Side-chain edits to a minibinder against a TetR family transcriptional regulator

The binder covered a long, mostly helical surface of a TetR family transcriptional regulator. Aromatic and aliphatic side chains lined the middle of this site, and acidic residues lay toward both ends. The binder had 65 residues, folded as two helices joined by a loop. All structures and binding outcomes here were computed predictions, and none was measured.

Target sequence: MSPKTKFSKEEIVHAAFEIAKEEGFSGITARSVAKRLGCSVAPIYVNFANIDDLTAAVVERVFALSNELTAAQDGEDMFAKIGKASLEFARQYPVLFRELALQPNPYMASYESVEKAMVDAMGGDENMRDWSVEQRKRLFLKLRVFQTGLSAMVATGNIPAWLDEQGAEELLLEVGEELFRLQQMKREEER

Starting binder sequence: MKKEEKKKKMEEAYQKFMKAVQKEREKIEDSDDGLSKKEKIIGIAALLFLAWMTYIFFFVYFSSR

A model of the two together, with the target as the first chain:
């Protein structure tokens, strides 16, 4: 009996996700997924009109995974949970991390529009409402640079031996808190 | 500001953020820039991942303090 229709959409997405985890999204093809499942390409096309639809479904799976990682972290502080989750993502899924975070993105102009919306929203927060737009943008950039760099060291295994997994999480949170507190202290001194 | 009032403002800001993201996604999907649909899907995913890692995260943090 050929394995024609015994594969659910979820089974096909999981196989494609495993390929993306190992080789990146470019590794998702009808042939590679069929090989992983031990079937012909037919069951894949029964469930997905094309491979781009399957790739999009794997992307949705990756974001569901990011949410699961965040929810799994201890504590009530969402800053700490998302920070820890981002490092855990880099540790468990280094190929996906590199593809999503460390490759040139032709749509960085679109990201600037999203960034503007976030920076403007910070202006509504009483802790930051007195900051200039430039000060907010610089804080976000400092935090982004540090988080991305630390995550890249995690994903590549290039972390110093004296800094274990928990220490990396603590360092991320420490730097974030220090940058925020420093800006608050500067503002208080100007009063 | 009360804790419930901060949560409401955070939700409103999140919804505005999601709307901005959807608008930019539609621009990318409709563009004639010579990139394949797969490349567009991955590029949008990378945008959202960067936002998750940095900007939504920091907005939630600062709004909750």

Each mutant was made from the template, meaning the best design up to that point. Edits always refer to binder residues.

Taken on its own, Ile56Trp was predicted to favor binding. The isoleucine, in the binder's second helix, had no lasting contact with the target. Tryptophan reached target Gly83, Leu143, Leu172, Leu173 and Gly176 and hydrogen-bonded to Gln147. The large indole probably filled an empty, mostly nonpolar space while offering a polar partner to the glutamine. This mutant became the template.

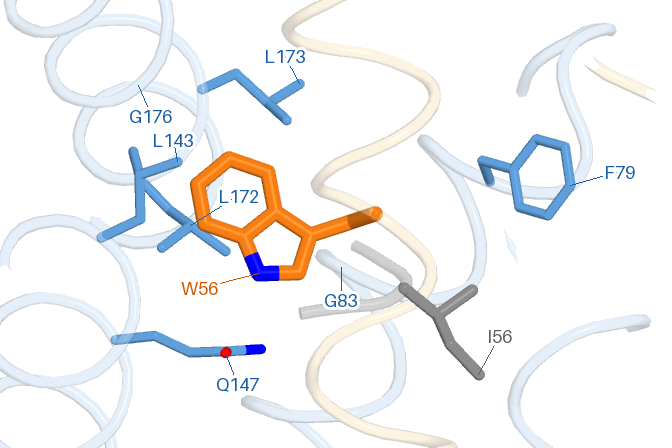
Ile56Trp near target Leu143, Gln147 and Leu173, with the old binder laid onto the new pose, the old side chain gray, the new one orange and target residues blue. The close-ups each come from a single predicted structure, whose polar contacts are dashed; the text follows the consensus of the predictions, so the two can differ.

In the model, Phe49Trp made the binder less sticky toward the target. Both rings, midway along the second helix, lay among target Phe63, Phe89, Phe97, Leu100 and Ala101, but binder Met53 lost its contact with target Phe97. This hydrophobic cluster may have had little room for a larger ring. Phe49 stayed in the template.

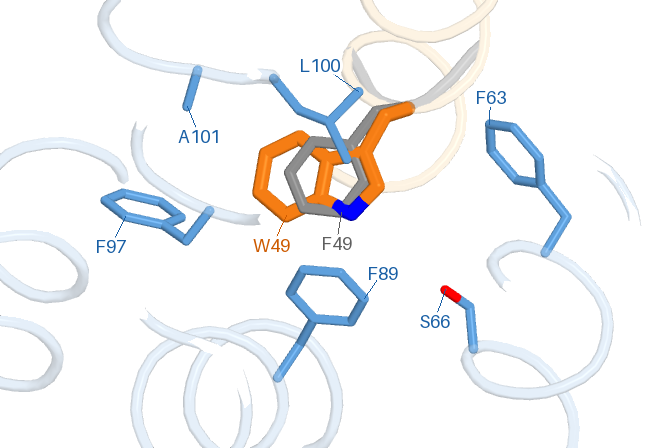
Phe49Trp among target Phe63, Phe89, Phe97 and Leu100.

Versus the template, Leu35Trp/Phe58Val/Phe59Leu/Tyr61Trp was predicted to bind worse and was dropped. Late in the second helix, binder Val58 lost target Phe79, and Leu59 only grazed it, giving up target Asp77, Ala80 and Leu173. Binder Trp61 traded target Met122 and Met128 for Asp125 and Glu177, while Trp35 in the binder's loop kept the same partners. Lost aromatic packing was a plausible cause, though no edit was tested alone.

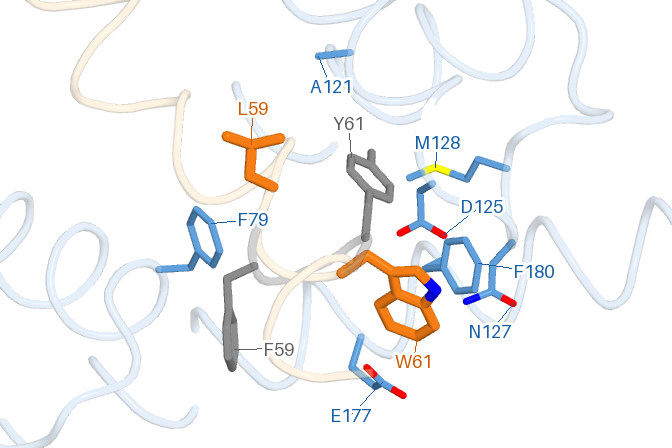
Tyr61Trp and Phe59Leu with target Phe79, Asp125, Glu177 and Phe180.

When the binder was modified through Ala46Gln, its predicted affinity held steady. Glutamine kept the second helix's contact with target Leu100, touched Asn105 and hydrogen-bonded to the backbone of Glu99 and Pro104. The cost of stripping water from the amide, or packing lost elsewhere, may have offset those bonds. The edit was not kept.

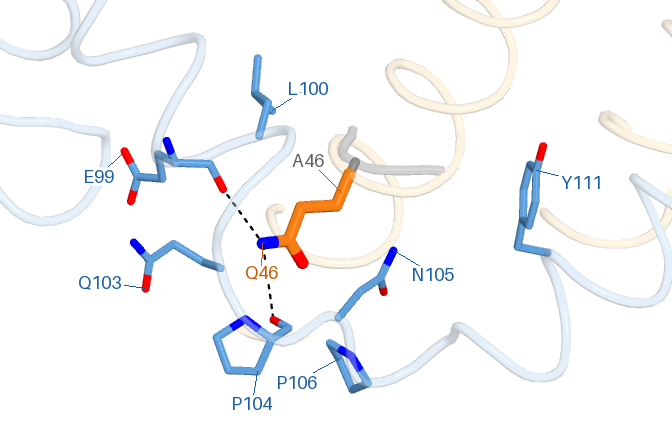
Ala46Gln beside target Glu99, Leu100, Pro104 and Asn105.

By itself, Trp52Phe appeared to disfavor binding in the model. This second-helix tryptophan spanned target Ser66, Ile82, Ala85, Ser86 and Phe89, whereas phenylalanine reached only Ile82 and Ser86. The smaller ring probably covered less of the target in this background, and the template kept Trp52.

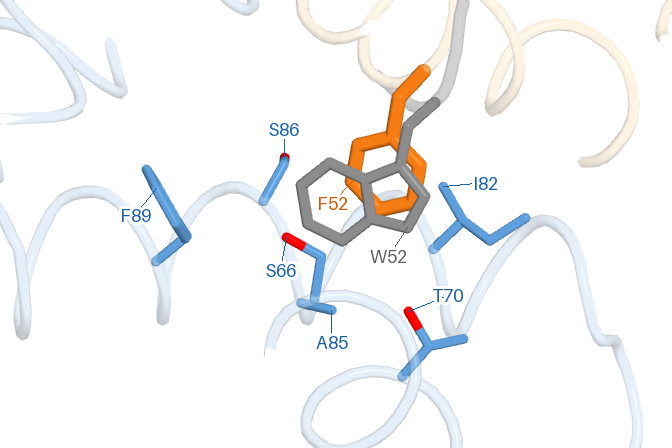
Trp52Phe with target Ser66, Ile82, Ser86 and Phe89.

Phe59Tyr left the modelled binder no more or less sticky. The ring still rested against target Asp77, Phe79, Ala80 and Leu173, and the new hydroxyl bonded to Glu177. Ring packing seemed to matter more than a hydrogen bond that water could also supply. The template was unchanged.

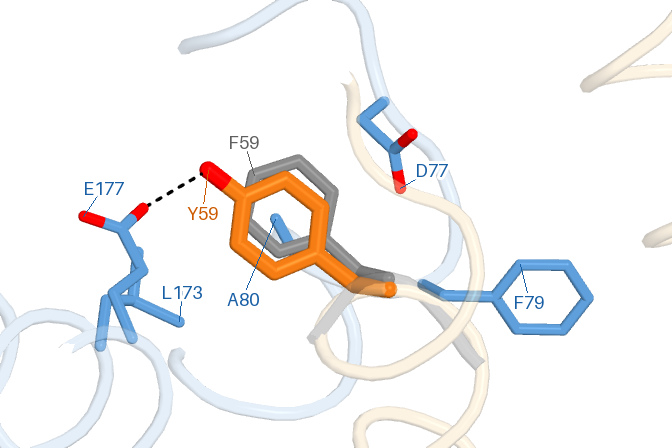
Phe59Tyr with target Asp77, Phe79, Leu173 and Glu177.

Compared with the template, Lys37Arg was expected to bind equally well. At the start of the second helix, either residue lay against target Asp52 and formed a salt bridge with Asp53. Arginine added a hydrogen bond to target Asn50, but either positive charge apparently served this acidic patch. Lysine was retained.

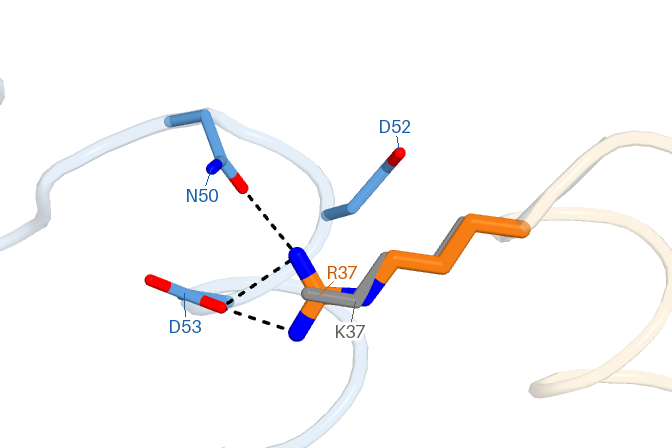
Lys37Arg next to target Asn50, Asp52 and Asp53.

With Ser31Ile, the binder's computed affinity stayed about level. The serine, in the connecting loop, only brushed target Tyr107, and isoleucine found no steady partner. The added hydrophobic surface presumably had nothing to cover, and the edit was left behind.

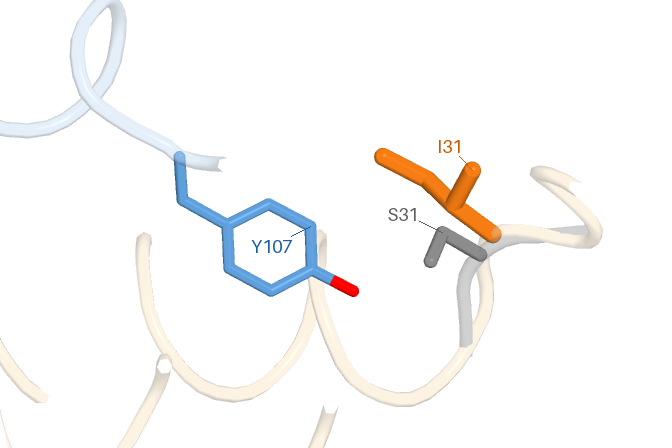
Ser31Ile with target Tyr107.

Taken together, Ala20Ser/Leu35Ile/Ala46Leu/Leu47Arg was predicted to disfavor binding strongly and was discarded. Binder Arg47 put a charge against target Ser110 and nonpolar Val114, and binder Glu24 lost its hydrogen bond to that serine. Binder Ile35 lost target Pro106, Ser20 lost a faint touch on target Ala117, and Leu46 added target Asn105. Partial burial of the arginine may have been costly, but its share could not be separated.

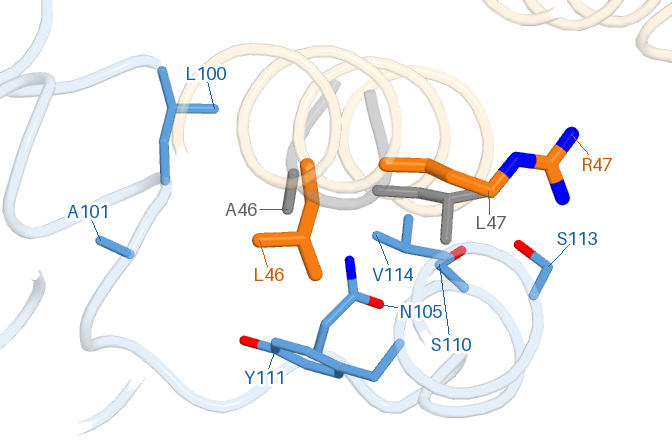
Ala46Leu and Leu47Arg with target Leu100, Asn105, Ser110 and Val114.

In the model, Tyr14Ala made the binder neither more nor less sticky. Alanine at this first-helix position still touched target Phe79, which suggested that the large ring was dispensable. The edit was not carried forward.

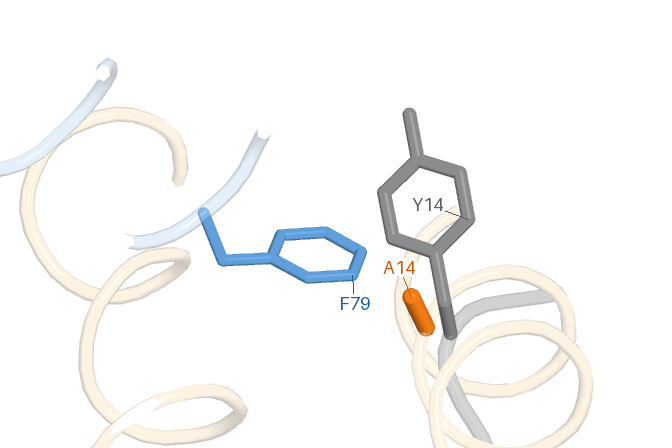
Tyr14Ala beside target Phe79.

Versus the template, Lys38Leu/Ile42Gly/Met53His/Phe59Trp was predicted to bind far worse and was rejected. Each edit cost the second helix something. Leu38 could not hydrogen-bond to the backbone of target Ile28, Gly42 lost target Phe25, His53 lost target Phe97, and Trp59 kept only target Phe79. Glycine may also have loosened the helix. The damage could not be assigned to any one edit.

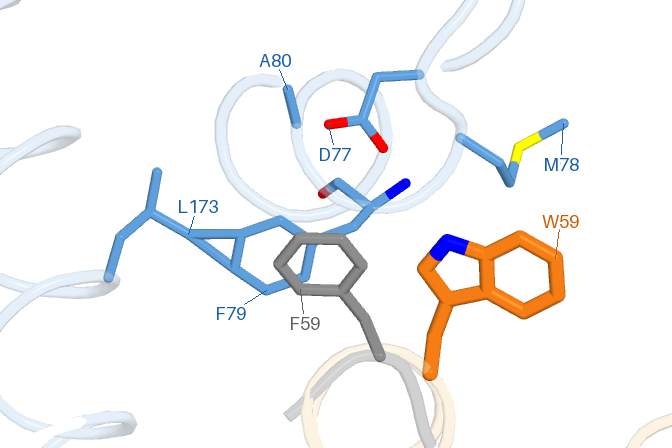
Phe59Trp with target Asp77, Phe79, Ala80 and Leu173.

When the binder was modified through Ala13Met/Ile28Phe/Phe57Ile/Tyr61Glu, its predicted affinity fell sharply. Binder Glu61 lost target Met128 and Phe180 and sat near the like charge of Asp125, although it bonded to that residue's backbone. Binder Ile57 lost target Arg144, while the two first-helix edits preserved their old contacts. Charge repulsion and thinner packing were both likely contributors. The template stood.

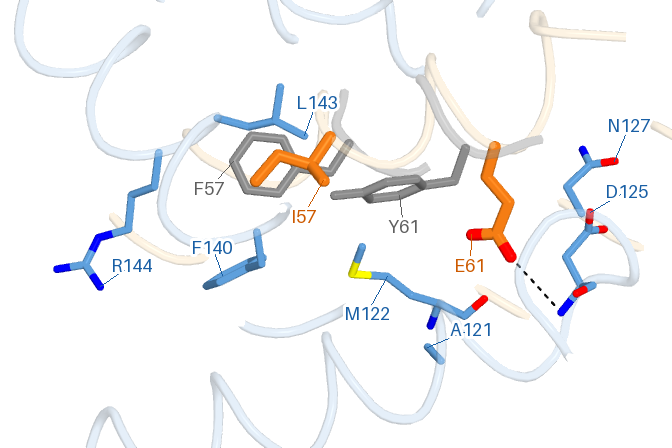
Tyr61Glu and Phe57Ile with target Met122, Asp125, Phe140 and Arg144.

As a set, Lys6Arg/Lys38Arg/Tyr55Thr/Tyr61Val appeared to favor binding in the model. In the first helix, Arg6 formed a salt bridge with target Asp125, where lysine had no steady contact. Binder Arg38 kept the backbone bond to target Ile28 and added hydrogen bonds to the Phe25 backbone and Thr55, plus a salt bridge with Asp52. Binder Thr55 held target Ile82 but lost Phe79, and binder Val61 kept target Met122 and Met128 while trading Phe180 for Asp125. Charge pairing at both acidic ends may have explained the gain, though no edit was isolated. All four entered the template.

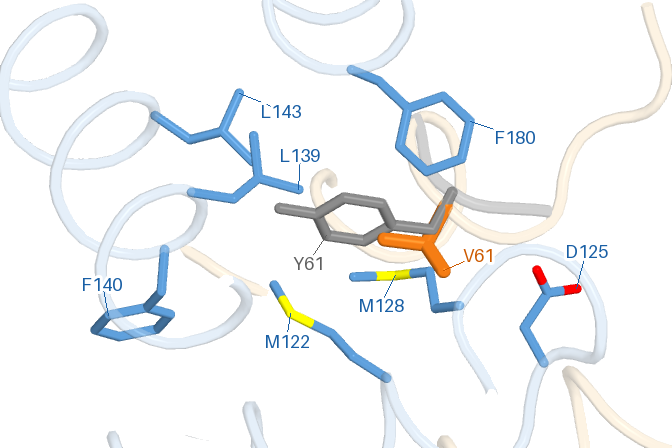
Tyr61Val with target Met122, Asp125, Met128 and Phe180.

Glu24Gln/Leu35Tyr/Arg38Tyr/Trp52Thr left the modelled binder about as sticky as the new template and was not adopted. Binder Gln24 lost the hydrogen bonds to target Ser110 and Ser113, and Thr52 only skimmed the target. Binder Tyr38 gave up the salt bridge but lay against target Phe25 and Thr55 and bonded to the Ser26 backbone. Binder Tyr35 kept target Pro106 and Tyr107. Given the cost of Trp52Phe, the contacts did not readily explain this tie, although the tyrosines may have compensated.

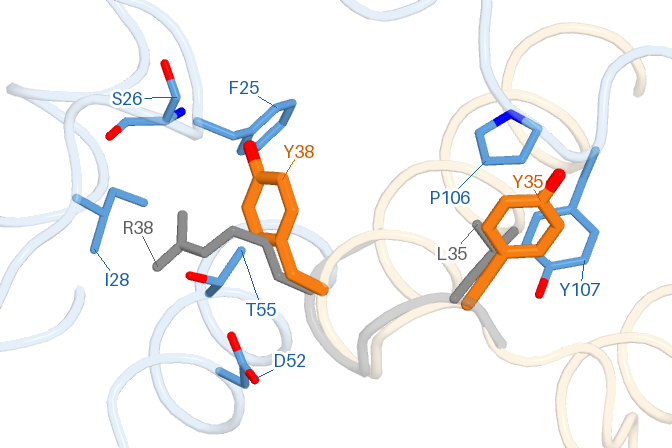
Arg38Tyr and Leu35Tyr with target Phe25, Ser26, Thr55, Pro106 and Tyr107.

Against the template, Phe17Arg/Asp33Glu/Leu35Tyr/Leu47Phe was expected to bind equally well. Binder Phe47 kept target Ser110, Tyr111 and Val114, suggesting room for another nonpolar residue, and Tyr35 kept its partners too. Binder Arg17 held target Val114 and Met118 but lost Ala117, and binder Glu33 lost the hydrogen bond to target Tyr107. New packing along the first helix perhaps balanced these losses. None of the edits was kept.

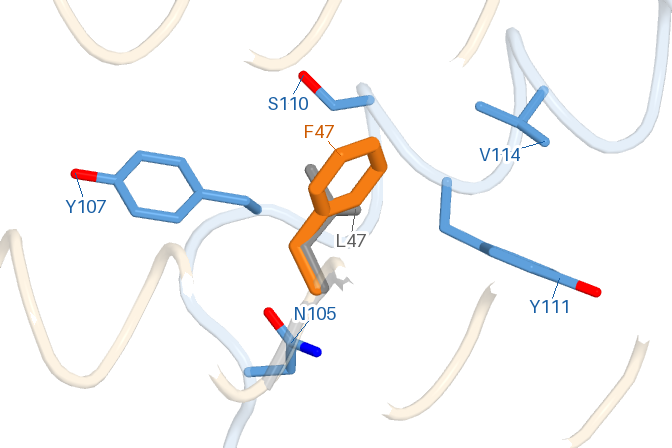
Leu47Phe with target Ser110, Tyr111 and Val114.

After Phe62Tyr, the binder's computed affinity held steady. Near the end of the second helix, tyrosine stayed against target Asp125 and added Met122, while binder Leu50 and Thr54 lost some packing. This looked like an even exchange, and the template remained as it was.

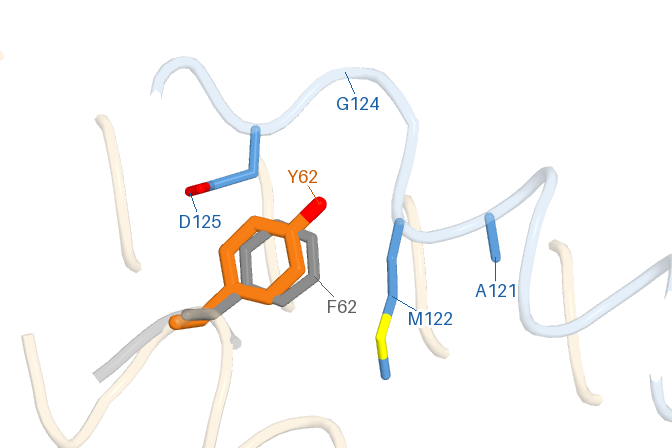
Phe62Tyr beside target Met122 and Asp125.

Taken together, Tyr14Phe/Asp33Leu/Phe62Tyr/Arg65Glu was predicted to be binding-neutral and was set aside. Binder Phe14 added target Met78, and Leu33 replaced a hydrogen bond to target Tyr107 with packing. Binder Tyr62 bonded to the backbone of target Ala121, and the terminal Glu65 to target Asn127. Such peripheral bonds probably gained little over bonds to water.

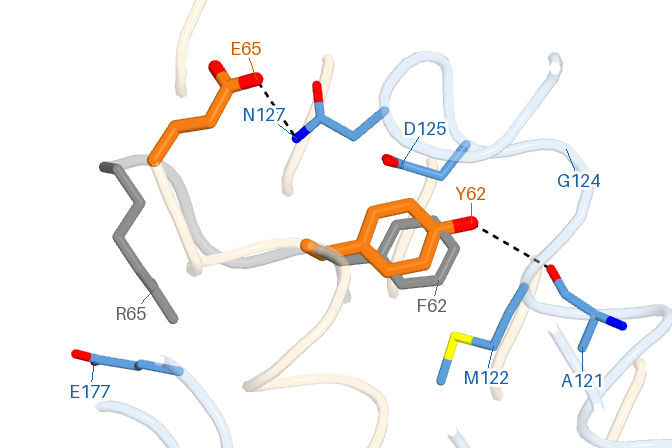
Phe62Tyr and Arg65Glu with target Ala121, Asp125 and Asn127.

In the model, Lys9Ile/Glu11Ser/Phe17Tyr/Phe62Trp rendered the binder no more or less sticky. Binder Tyr17 preserved the ring contacts with target Val114, Ala117 and Met118, while first-helix positions 9 and 11 had little or no contact before or after. Binder Trp62 left target Asp125, which gained a salt bridge to binder Arg65. The changes seemed largely confined to the rim, and they were not kept.

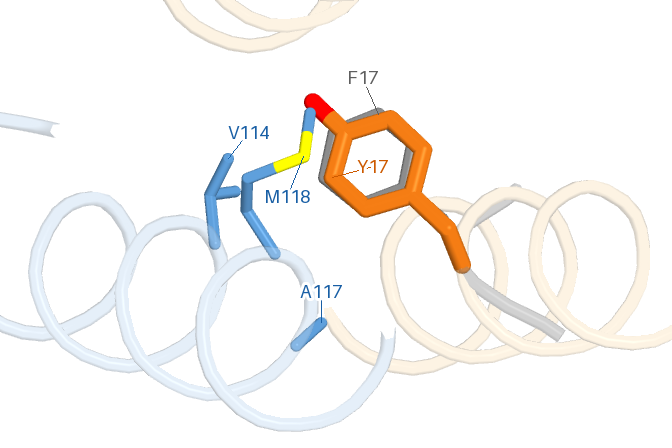
Phe17Tyr with target Val114, Ala117 and Met118.

The best design overall carried Lys6Arg/Lys38Arg/Tyr55Thr/Ile56Trp/Tyr61Val. It was predicted to bind far better than the starting binder, with a confidently modelled interface.

Final binder sequence: MKKEERKKKMEEAYQKFMKAVQKEREKIEDSDDGLSKREKIIGIAALLFLAWMTTWFFFVVFSSR

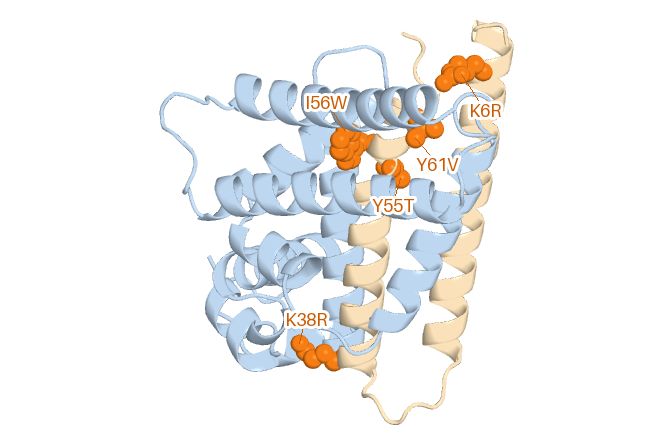
The whole final complex, with the target pale blue, the binder pale orange and side chains that differ from the start as orange spheres.

The predictions favored a binder whose second helix carried the interface with well-sized hydrophobic side chains. The clearest preferences came from single edits: tryptophan over isoleucine at 56, phenylalanine over tryptophan at 49, and tryptophan over phenylalanine at 52, although threonine at 52 was tolerated in one combination. Position 59 accepted phenylalanine or tyrosine, and 37 lysine or arginine. Grouped edits gave weaker support to arginines at 6 and 38 facing target Asp125 and Asp52, leucine or phenylalanine at 47, valine at 61, and keeping binder Ile42, Met53, Phe57 and Phe58.

The predictions argued against combinations that thinned the hydrophobic packing, placed a charge at binder position 47, or set an acid at 61 beside target Asp125. Extra hydrogen bonds at the rim and bulk that reached no target residue brought no predicted benefit.